# Nanobody variants against a SnoaL-like domain-containing protein

Target, a SnoaL-like domain-containing protein: MTTPQEIFERYVWAGAMTRNAAALAEMFTVDGVFEAPLAPAGGAFPRRLEGREEIRREMAAYYERSAPDTGRTVNVDKSRYVLHTTADPGVFVAEIDTVLDGPAGVTTVSLVQVFRLRDGKIALLRDYFAPEDGG

Starting nanobody, numbered sequentially along the chain rather than by an antibody scheme: EVQLVESGGGLVQAGGSLRLFCAASGFAVSDYFMAWLRQAPGKRREWVALIFKDGDTMYAKSVKDRFTISRDNAKNTVSLQMNSLKPEDTAIYFCAKVESGAGGFITSWGQGTQVTVSS

Structure prediction before any mutation:
């Protein structure tokens, strides 16, 4: 069985780091759900995606329309995450602090992700990022 | 001390192939999530290929089926075979060690090796 850490690392790298929508979607169950509860309605980032195919399609579209930011760089030496297991072995929580260096100085973007697993895949991901960071 | 040294870059015509190498010291490549990234002029660094501790791999959509990441534990190296190269693959390519555990995203980069694909 794949550990929470291995699933989290795959998710981060398939998604945000490599922007590979097909690989990202494959991490979800066929009926898996992605939610961004704090994302504004009608904003650039989808608030809720139901099912692996919708996740693949909508995240591919999102990656195509959201050009990479050239003004800020991830500070990999200072960026951190902590994983917390829960009483439910199928659920874990990631606390994430992403430190960005940019022309206006250092910014820290903090978020929480809650993963529910089923059969070694993500059945539900609730990604709690702040709205101004969702774009 | 952790060090990553990339090599194998160069100038190649579109449609050609190139193999990059990453020599690691100070840690065993088999103990970490290892990656290749690239940075084209004026663009931010992007991931292109990943190899997990168990040997499973992932690729960015733009390079899938053209690039292959592999690992040689005995030589402590990671390599990237790049086939069917396109001008848009022109970039500095970096090898990266990803921290496993409760901390950090990426702890080490190499200096990079330039790949230039002419049309």
């Amino acid at each position: 069985m794949t550990t929470p850490q291995e699933i989290f690392e795959r998710y981060v790298w398939a998604g945000a780091m490599t922007r590979n929508a097909a690989a990202l979607a494959e991490m979800f169950t066929v009926d898996g759900v992605f939610e961004a509860p704090l994302a504004p309605a009608g904003g650039a980032f989808p608030r809720r995606l139901e099912g692996r195919e919708e996740i693949r399609r909508e995240m591919a579209a999102y990656y195509e329309r959201s050009a990479p930011d050239t003004g800020r760089t991830v500070n990999v030496d200072k960026s951190r995450y902590v994983l917390h297991t829960t009483a439910d072995p199928g659920v874990f929580v990631a606390e994430i602090d992403t430190v960005l260096d940019g022309p206006a100085g250092v910014t820290t973007v903090s978020l929480v992700q809650v993963f529910r697993l089923r059969d070694g895949k993500i059945a539900l991901l609730r990604d709690y990022f702040a709205p101004e960071d969702g774009g | 001390e952790v060090q990553l040294v990339e090599s194998g870059g160069g100038l190649v015509q579109a449609g050609g192939s190139l193999r990059l190498f990453c020599a690691a010291s100070g840690f065993a490549v088999s103990d970490y999530f290892m990656a290749w990234l690239r940075q084209a002029p004026g663009k931010r660094r992007e991931w292109v290929a990943l190899i997990f501790k168990d040997g499973d791999t992932m690729y960015a959509k733009s390079v899938k089926d053209r690039f292959t990441i592999s690992r040689d534990n005995a030589k402590n190296t990671v390599s990237l075979q790049m086939n069917s190269l396109k001008p848009e693959d022109t970039a500095i390519y970096f090898c990266a060690k990803v921290e496993s555990g409760a901390g950090g995203f990426i702890t080490s980069w190499g200096q990079g090796t330039q790949v230039t694909v002419s049309s």

All structures and binding effects described here are computed, not measured in a laboratory.

1. Bearing G103F and G104I in CDR3, the binder is predicted to bind less strongly than the starting design, which remains the reference. Two flexible glycines become bulky hydrophobic residues, which may restrict the loop. Neither design has a reliable modelled placement on the target, so contacts cannot settle the cause.

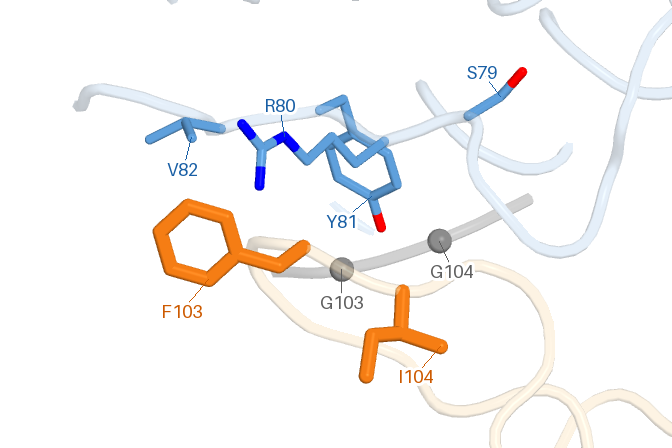
G103F and G104I with target S79, R80, Y81 and V82, showing old side chains in gray, new ones in orange and target residues in blue. Throughout, dashed lines are the polar contacts of just the one model drawn; the text counts only contacts that most of the models share.

2. The F33L/F52E mutant looks like a step backward in the prediction. It removes one aromatic ring from CDR1 and another from CDR2, where it also adds a negative charge. The binding geometry remains uncertain, so the loss cannot be traced to a particular interaction.

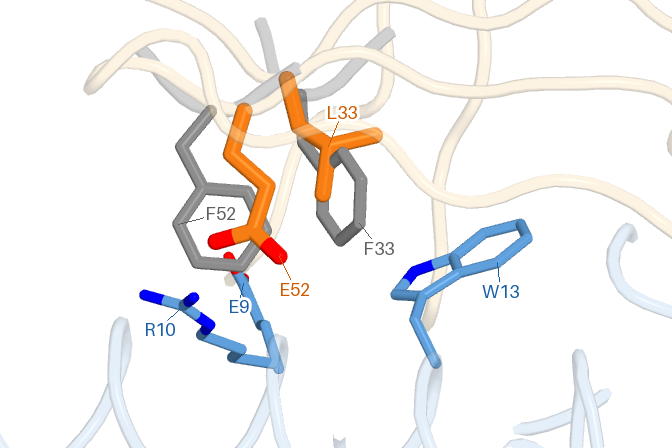
F52E and F33L with target E9, R10 and W13.

3. The D56Q/S100E mutant is classed as reducing predicted affinity. CDR2 gives up an acidic side chain while CDR3 gains one. Again, the modelled complex is too uncertain to explain the result.

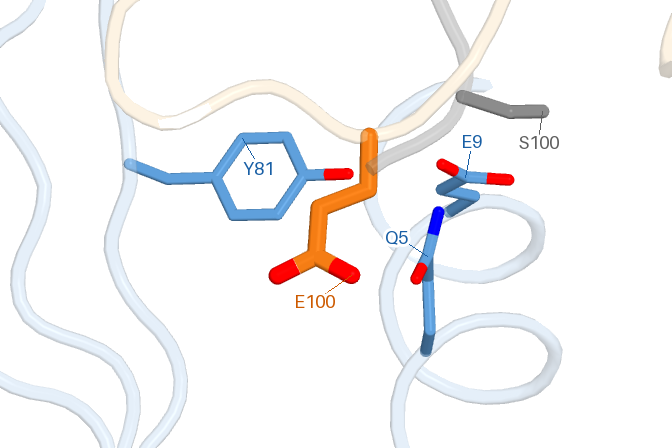
S100E with target Q5, E9 and Y81.

4. With F52H and V98Y, the binder is expected to bind more weakly. A CDR2 ring becomes smaller and more polar, and a compact CDR3 residue becomes a large aromatic one. There are no dependable contacts to compare.

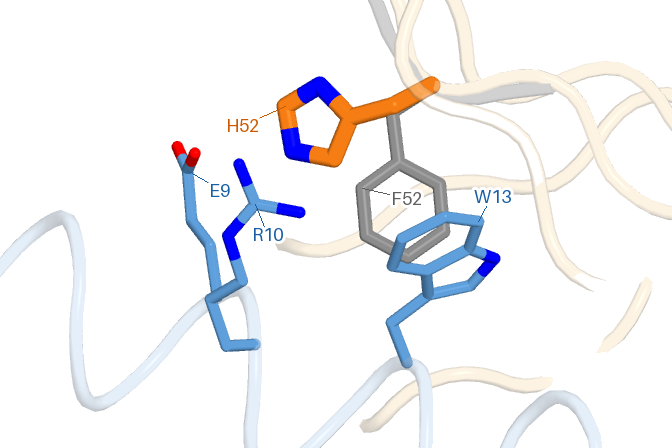
F52H with target E9, R10 and W13, the old binder overlaid on the new pose.

5. The M58Q/G101F mutant comes out as a predicted setback. It puts a polar amide in place of a hydrophobic CDR2 side chain and adds a ring to CDR3. How the binder sits is still unresolved, and the starting design stays the reference.

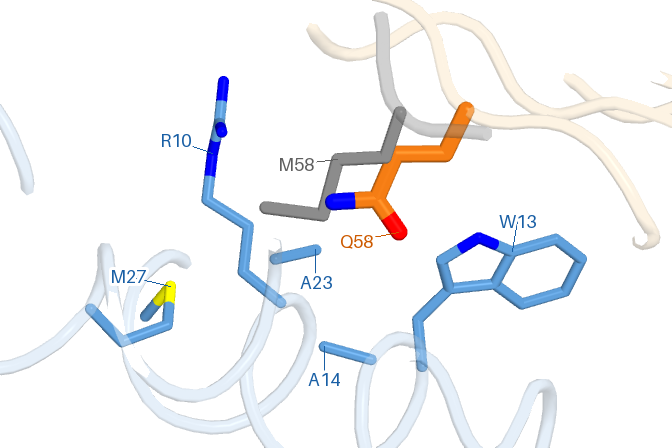
M58Q with target R10, W13, A14, A23 and M27.

6. The S100H/I106K mutant is classed as greatly enhancing predicted affinity and becomes the reference. With these two CDR3 mutations, the binder takes up a well-defined position. Its H100 hydrogen-bonds to target Q5, E9 and Y81 and rests against Q5, while its K106 only grazes target D77. Histidine reaches farther than serine and can both donate and accept hydrogen bonds, which plausibly suits this polar patch. Lysine may suit a spot near an acid better than isoleucine does, but the effects of the two mutations cannot be separated.

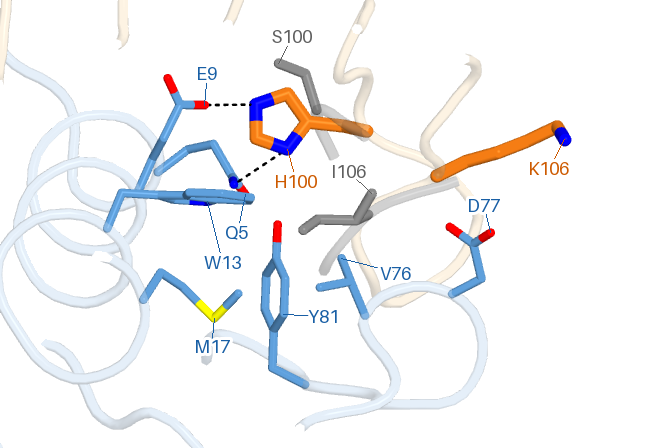
S100H and I106K with target Q5, E9, W13, M17, V76, D77 and Y81.

7. Carrying M58I and A102D, the binder is predicted to bind more strongly, and both mutations pass into the reference. In CDR2, M58 lies against target A14 and A23; I58 keeps these contacts and adds target R10 and N20. In CDR3, residue 102 only brushes target R80 before and after. Elsewhere, binder F105 gains contact with target F8, and binder H100 loses its hydrogen bond to target E9. A better fit of the branched isoleucine against the helical surface is a reasonable inference, though A102D may also contribute.

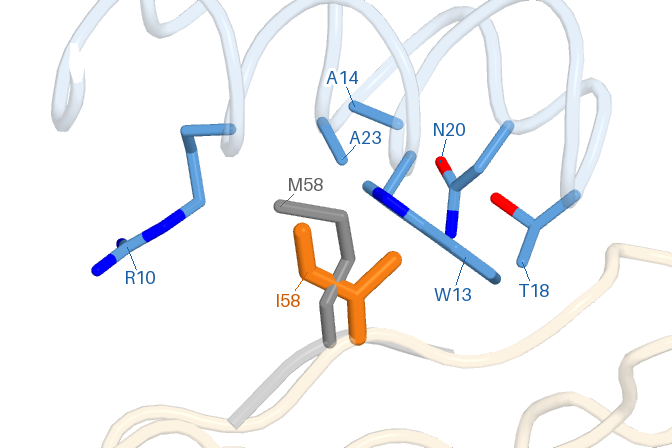
M58I with target R10, W13, A14, T18, N20 and A23.

8. The L50G/F105K mutant looks like a large step backward in predicted binding. In the reference, CDR2 residue L50 packs against target W13 and T18, and CDR3 residue F105 against target F8, E9, V12, W13 and Y81. The mutant can no longer be placed with confidence. Removing one hydrophobic neighbor of target W13 and putting a charge in place of another probably undermines the packing there.

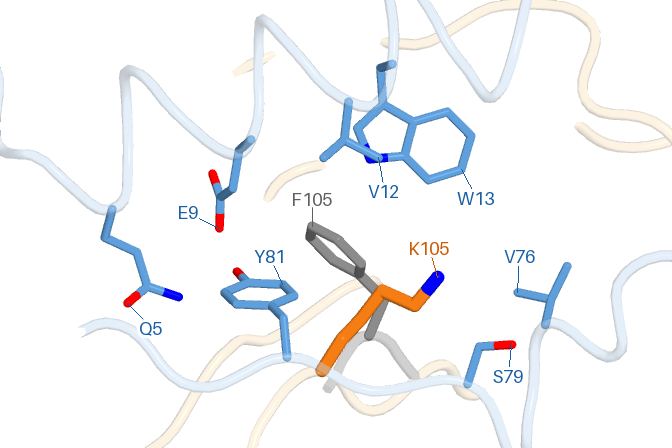
F105K with target Q5, E9, V12, W13, V76, S79 and Y81.

9. The K53E/G101L mutant is computed to be affinity-enhancing and becomes the reference. CDR2 residue 53 makes no lasting target contact with either charge. In CDR3, L101 lightly touches target Q5 and Y81, where glycine has no steady contact. Binder H100 regains its hydrogen bond to target E9 and shifts its packing from Q5 to E9, and binder F105 reaches target V76. Binder F33 and V98 lose contact with target E9 and W13, respectively. The mutated residues' own contacts explain little, so the benefit may be indirect.

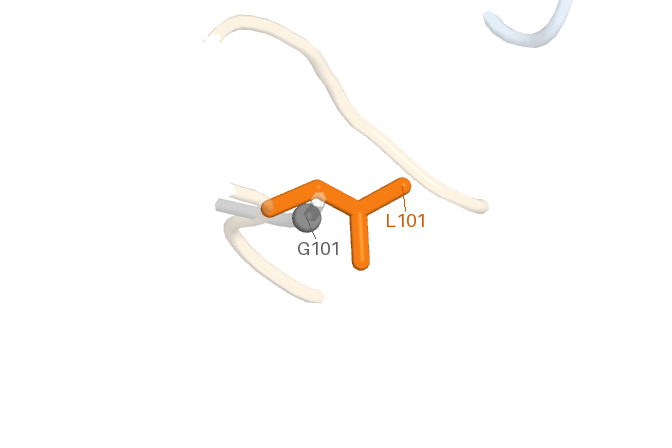
G101L, with no target residue near enough to be drawn.

10. Bearing Y59N and K106Y, the binder is expected to bind less strongly, so neither mutation is kept. CDR2 residue 59 retains its backbone hydrogen bond to target N20. In CDR3, Y106 packs against and hydrogen-bonds to target R80, replacing lysine's faint contact with target D77. However, binder E53 now lies close to target E9. Repulsion between those acids, or the loss of either original side chain, may outweigh the added contacts.

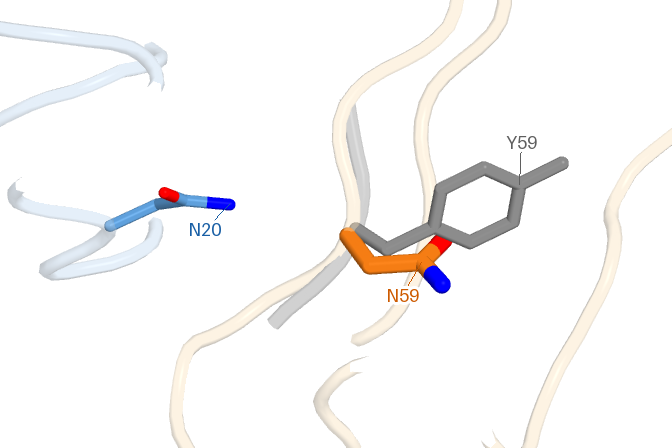
Y59N with target N20.

11. The H100R/F105M mutant appears to lose ground in the prediction. Binder R100 forms a salt bridge with target E9 in place of histidine's hydrogen bond. Binder M105 still meets target E9 and W13 but no longer reaches V76. Outside CDR3, binder I58 gains target W13 and binder L50 loses target T18. The salt bridge does not make this pair an improvement, and either mutation could be responsible for the decline.

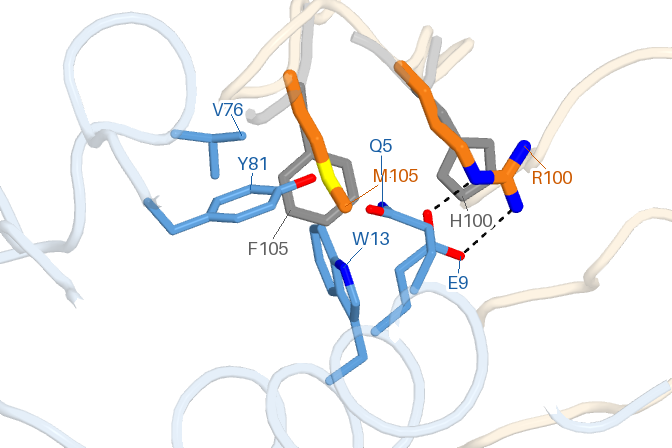
F105M and H100R with target Q5, E9, W13, V76 and Y81.

12. The F33L/L101K mutant is classed as lowering predicted affinity. Binder L33 packs against target W13 as phenylalanine does, but binder K101 loses leucine's light contacts with target Q5 and Y81. Binder H100 gives up both its hydrogen bond and its packing with target E9, resting on Q5 instead, and binder E53 approaches the like-charged E9. Less favorable surroundings for that target acid may account for the loss.

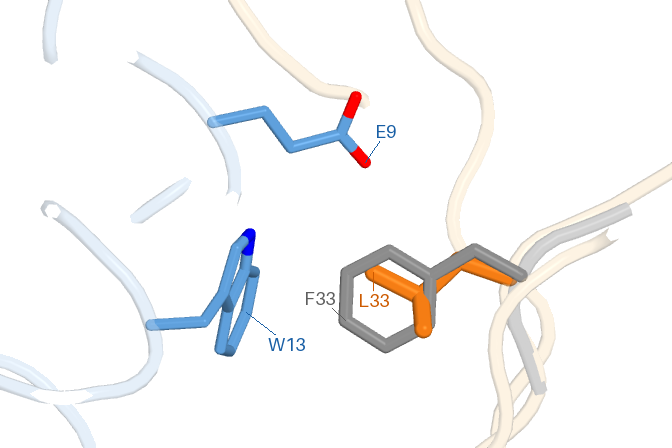
F33L with target E9 and W13.

13. With F33L and H100R, the binder is predicted to bind with about the same strength, and the reference stands. Binder L33 keeps the contact with target W13, and binder R100 again forms a salt bridge with target E9, although the bridge from framework K61 to target E64 is lost. Both replacements seem tolerable in this combination. That casts suspicion on F105M in mutant 11 and L101K in mutant 12, without isolating either.

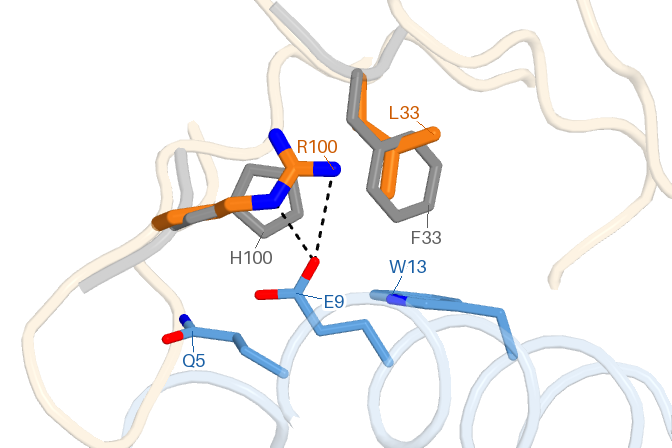
H100R and F33L with target Q5, E9 and W13.

14. The I58S/T107I mutant looks like a major setback for modelled binding. Binder I58 covers target R10, A14 and T18 in the current reference, whereas the small, polar serine reaches only A14. In CDR3, I107 keeps the packing against target V76 and the backbone hydrogen bond to D77, and it adds contact with W13, but it lacks the hydroxyl for threonine's second bond to D77. Binder E53 also nears target E9. Reduced packing at one site and a missing hydrogen bond at the other could both contribute.

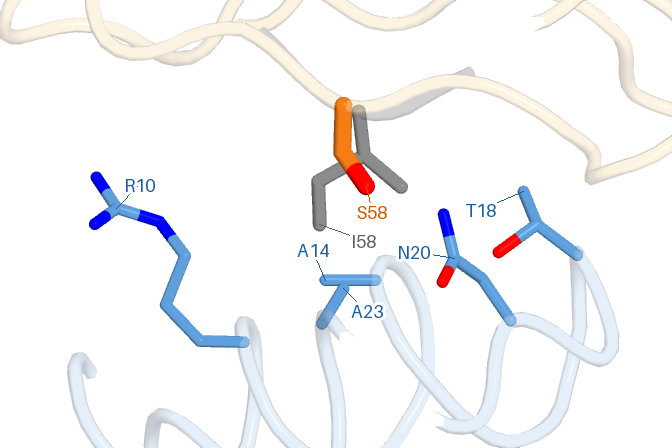
I58S with target R10, A14, T18, N20 and A23.

15. The F52N/I58P mutant is classed as sharply reducing predicted affinity. In the reference, binder F52 lies against target R10 and W13, and binder I58 against R10, A14 and T18. With both CDR2 residues changed, no reliable binding geometry remains. Asparagine offers much less nonpolar surface than phenylalanine, and proline may distort the backbone, so the pair probably disrupts the fit against the target helix.

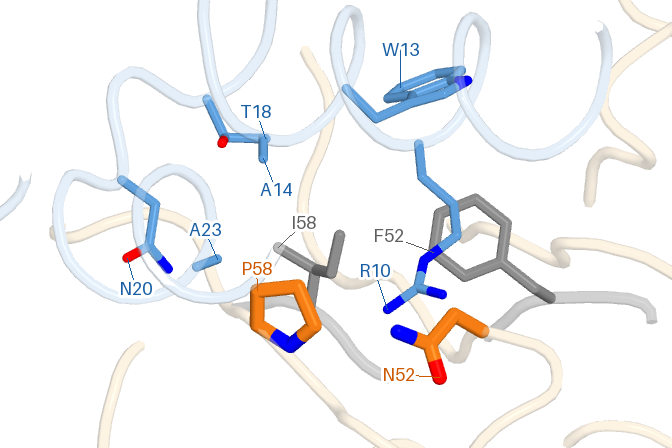
I58P and F52N with target R10, W13, A14, T18, N20 and A23.

16. Carrying G103N and T107V in CDR3, the binder is computed to bind more weakly. Binder N103 preserves the backbone-to-backbone hydrogen bond with target Y81 and adds packing against R80. Binder V107 keeps the contact with target V76 and the backbone bond to D77, but the side-chain bond to D77 disappears. Valine is close to threonine in shape, so this result and mutant 14 both suggest that the hydroxyl matters, although each includes a second mutation.

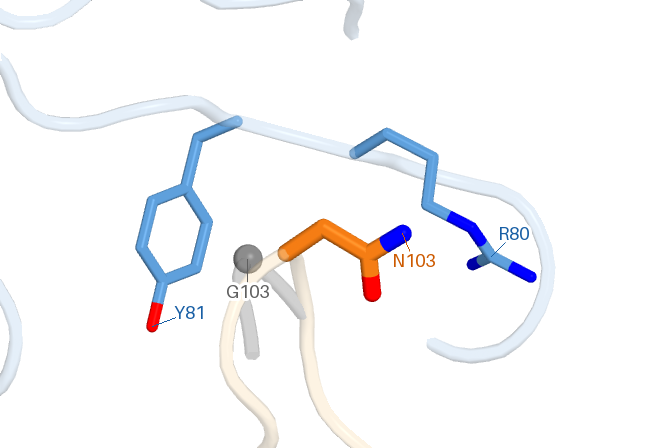
G103N with target R80 and Y81.

17. The F33L/F105S mutant looks like a wash in the prediction and is not carried forward. Binder L33 still meets target W13, but binder S105 gives up the ring's packing against target E9, W13 and V76 and merely skims D77. The backbone bond from binder G103 to target Y81 also goes. In exchange, binder V98 contacts target W13, binder H100 contacts target Q5, and the backbone of binder L101 hydrogen-bonds to target E9. This rearrangement may compensate, so a ring at position 105 does not appear indispensable.

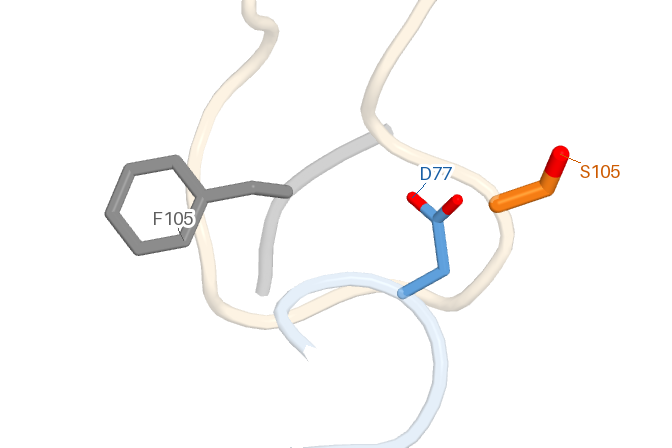
F105S with target D77, the old binder overlaid on the new pose.

The best design overall is mutant 9, which carries K53E, M58I, S100H, G101L, A102D and I106K. It has a confidently modelled interface and is predicted to bind far better than the starting design.

Its sequence is: EVQLVESGGGLVQAGGSLRLFCAASGFAVSDYFMAWLRQAPGKRREWVALIFEDGDTIYAKSVKDRFTISRDNAKNTVSLQMNSLKPEDTAIYFCAKVEHLDGGFKTSWGQGTQVTVSS

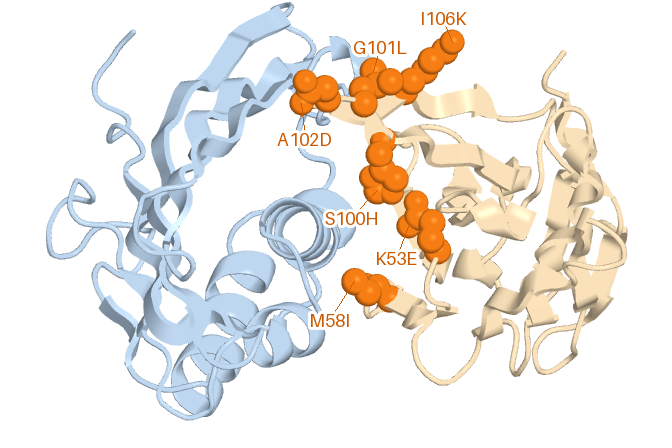
The whole final complex, with the target in pale blue, the binder in pale orange and the side chains that differ from the start as orange spheres.

Against this target, the predictions favor hydrophobic cover over the helix bearing R10, W13 and A14. Binder F33, W47, L50, F52 and F105 surround target W13, and the branched I58 covers R10, A14 and T18. Every large loss includes a change at binder position 50, 52 or 58, so substantial nonpolar side chains are the safest choice there. Positions 33 and 105 allow some latitude: leucine and serine, respectively, are tolerated together, although pairs containing lysine or methionine at 105 fare worse.

Around that core, the predictions favor polar partners for the target's charges. Binder position 100 suits a hydrogen-bond donor that reaches target E9, either histidine or, in one combination, arginine. Position 107 suits threonine, which packs against target V76 while bonding to D77. The best design also pairs binder D54 and D56 with target R10 and binder K61 with target E64. Hydrogen bonds involving backbone link binder R44, Y59 and G103 to target G71, N20 and Y81, respectively, though no mutant isolates any of these interactions.

The predictions argue against stripping hydrophobic side chains from CDR2, removing the hydroxyl at binder position 107, and changes that bring binder E53 close to target E9. Extra contacts with target R80 do not pay off in either mutant that gains them at the cost of other interactions.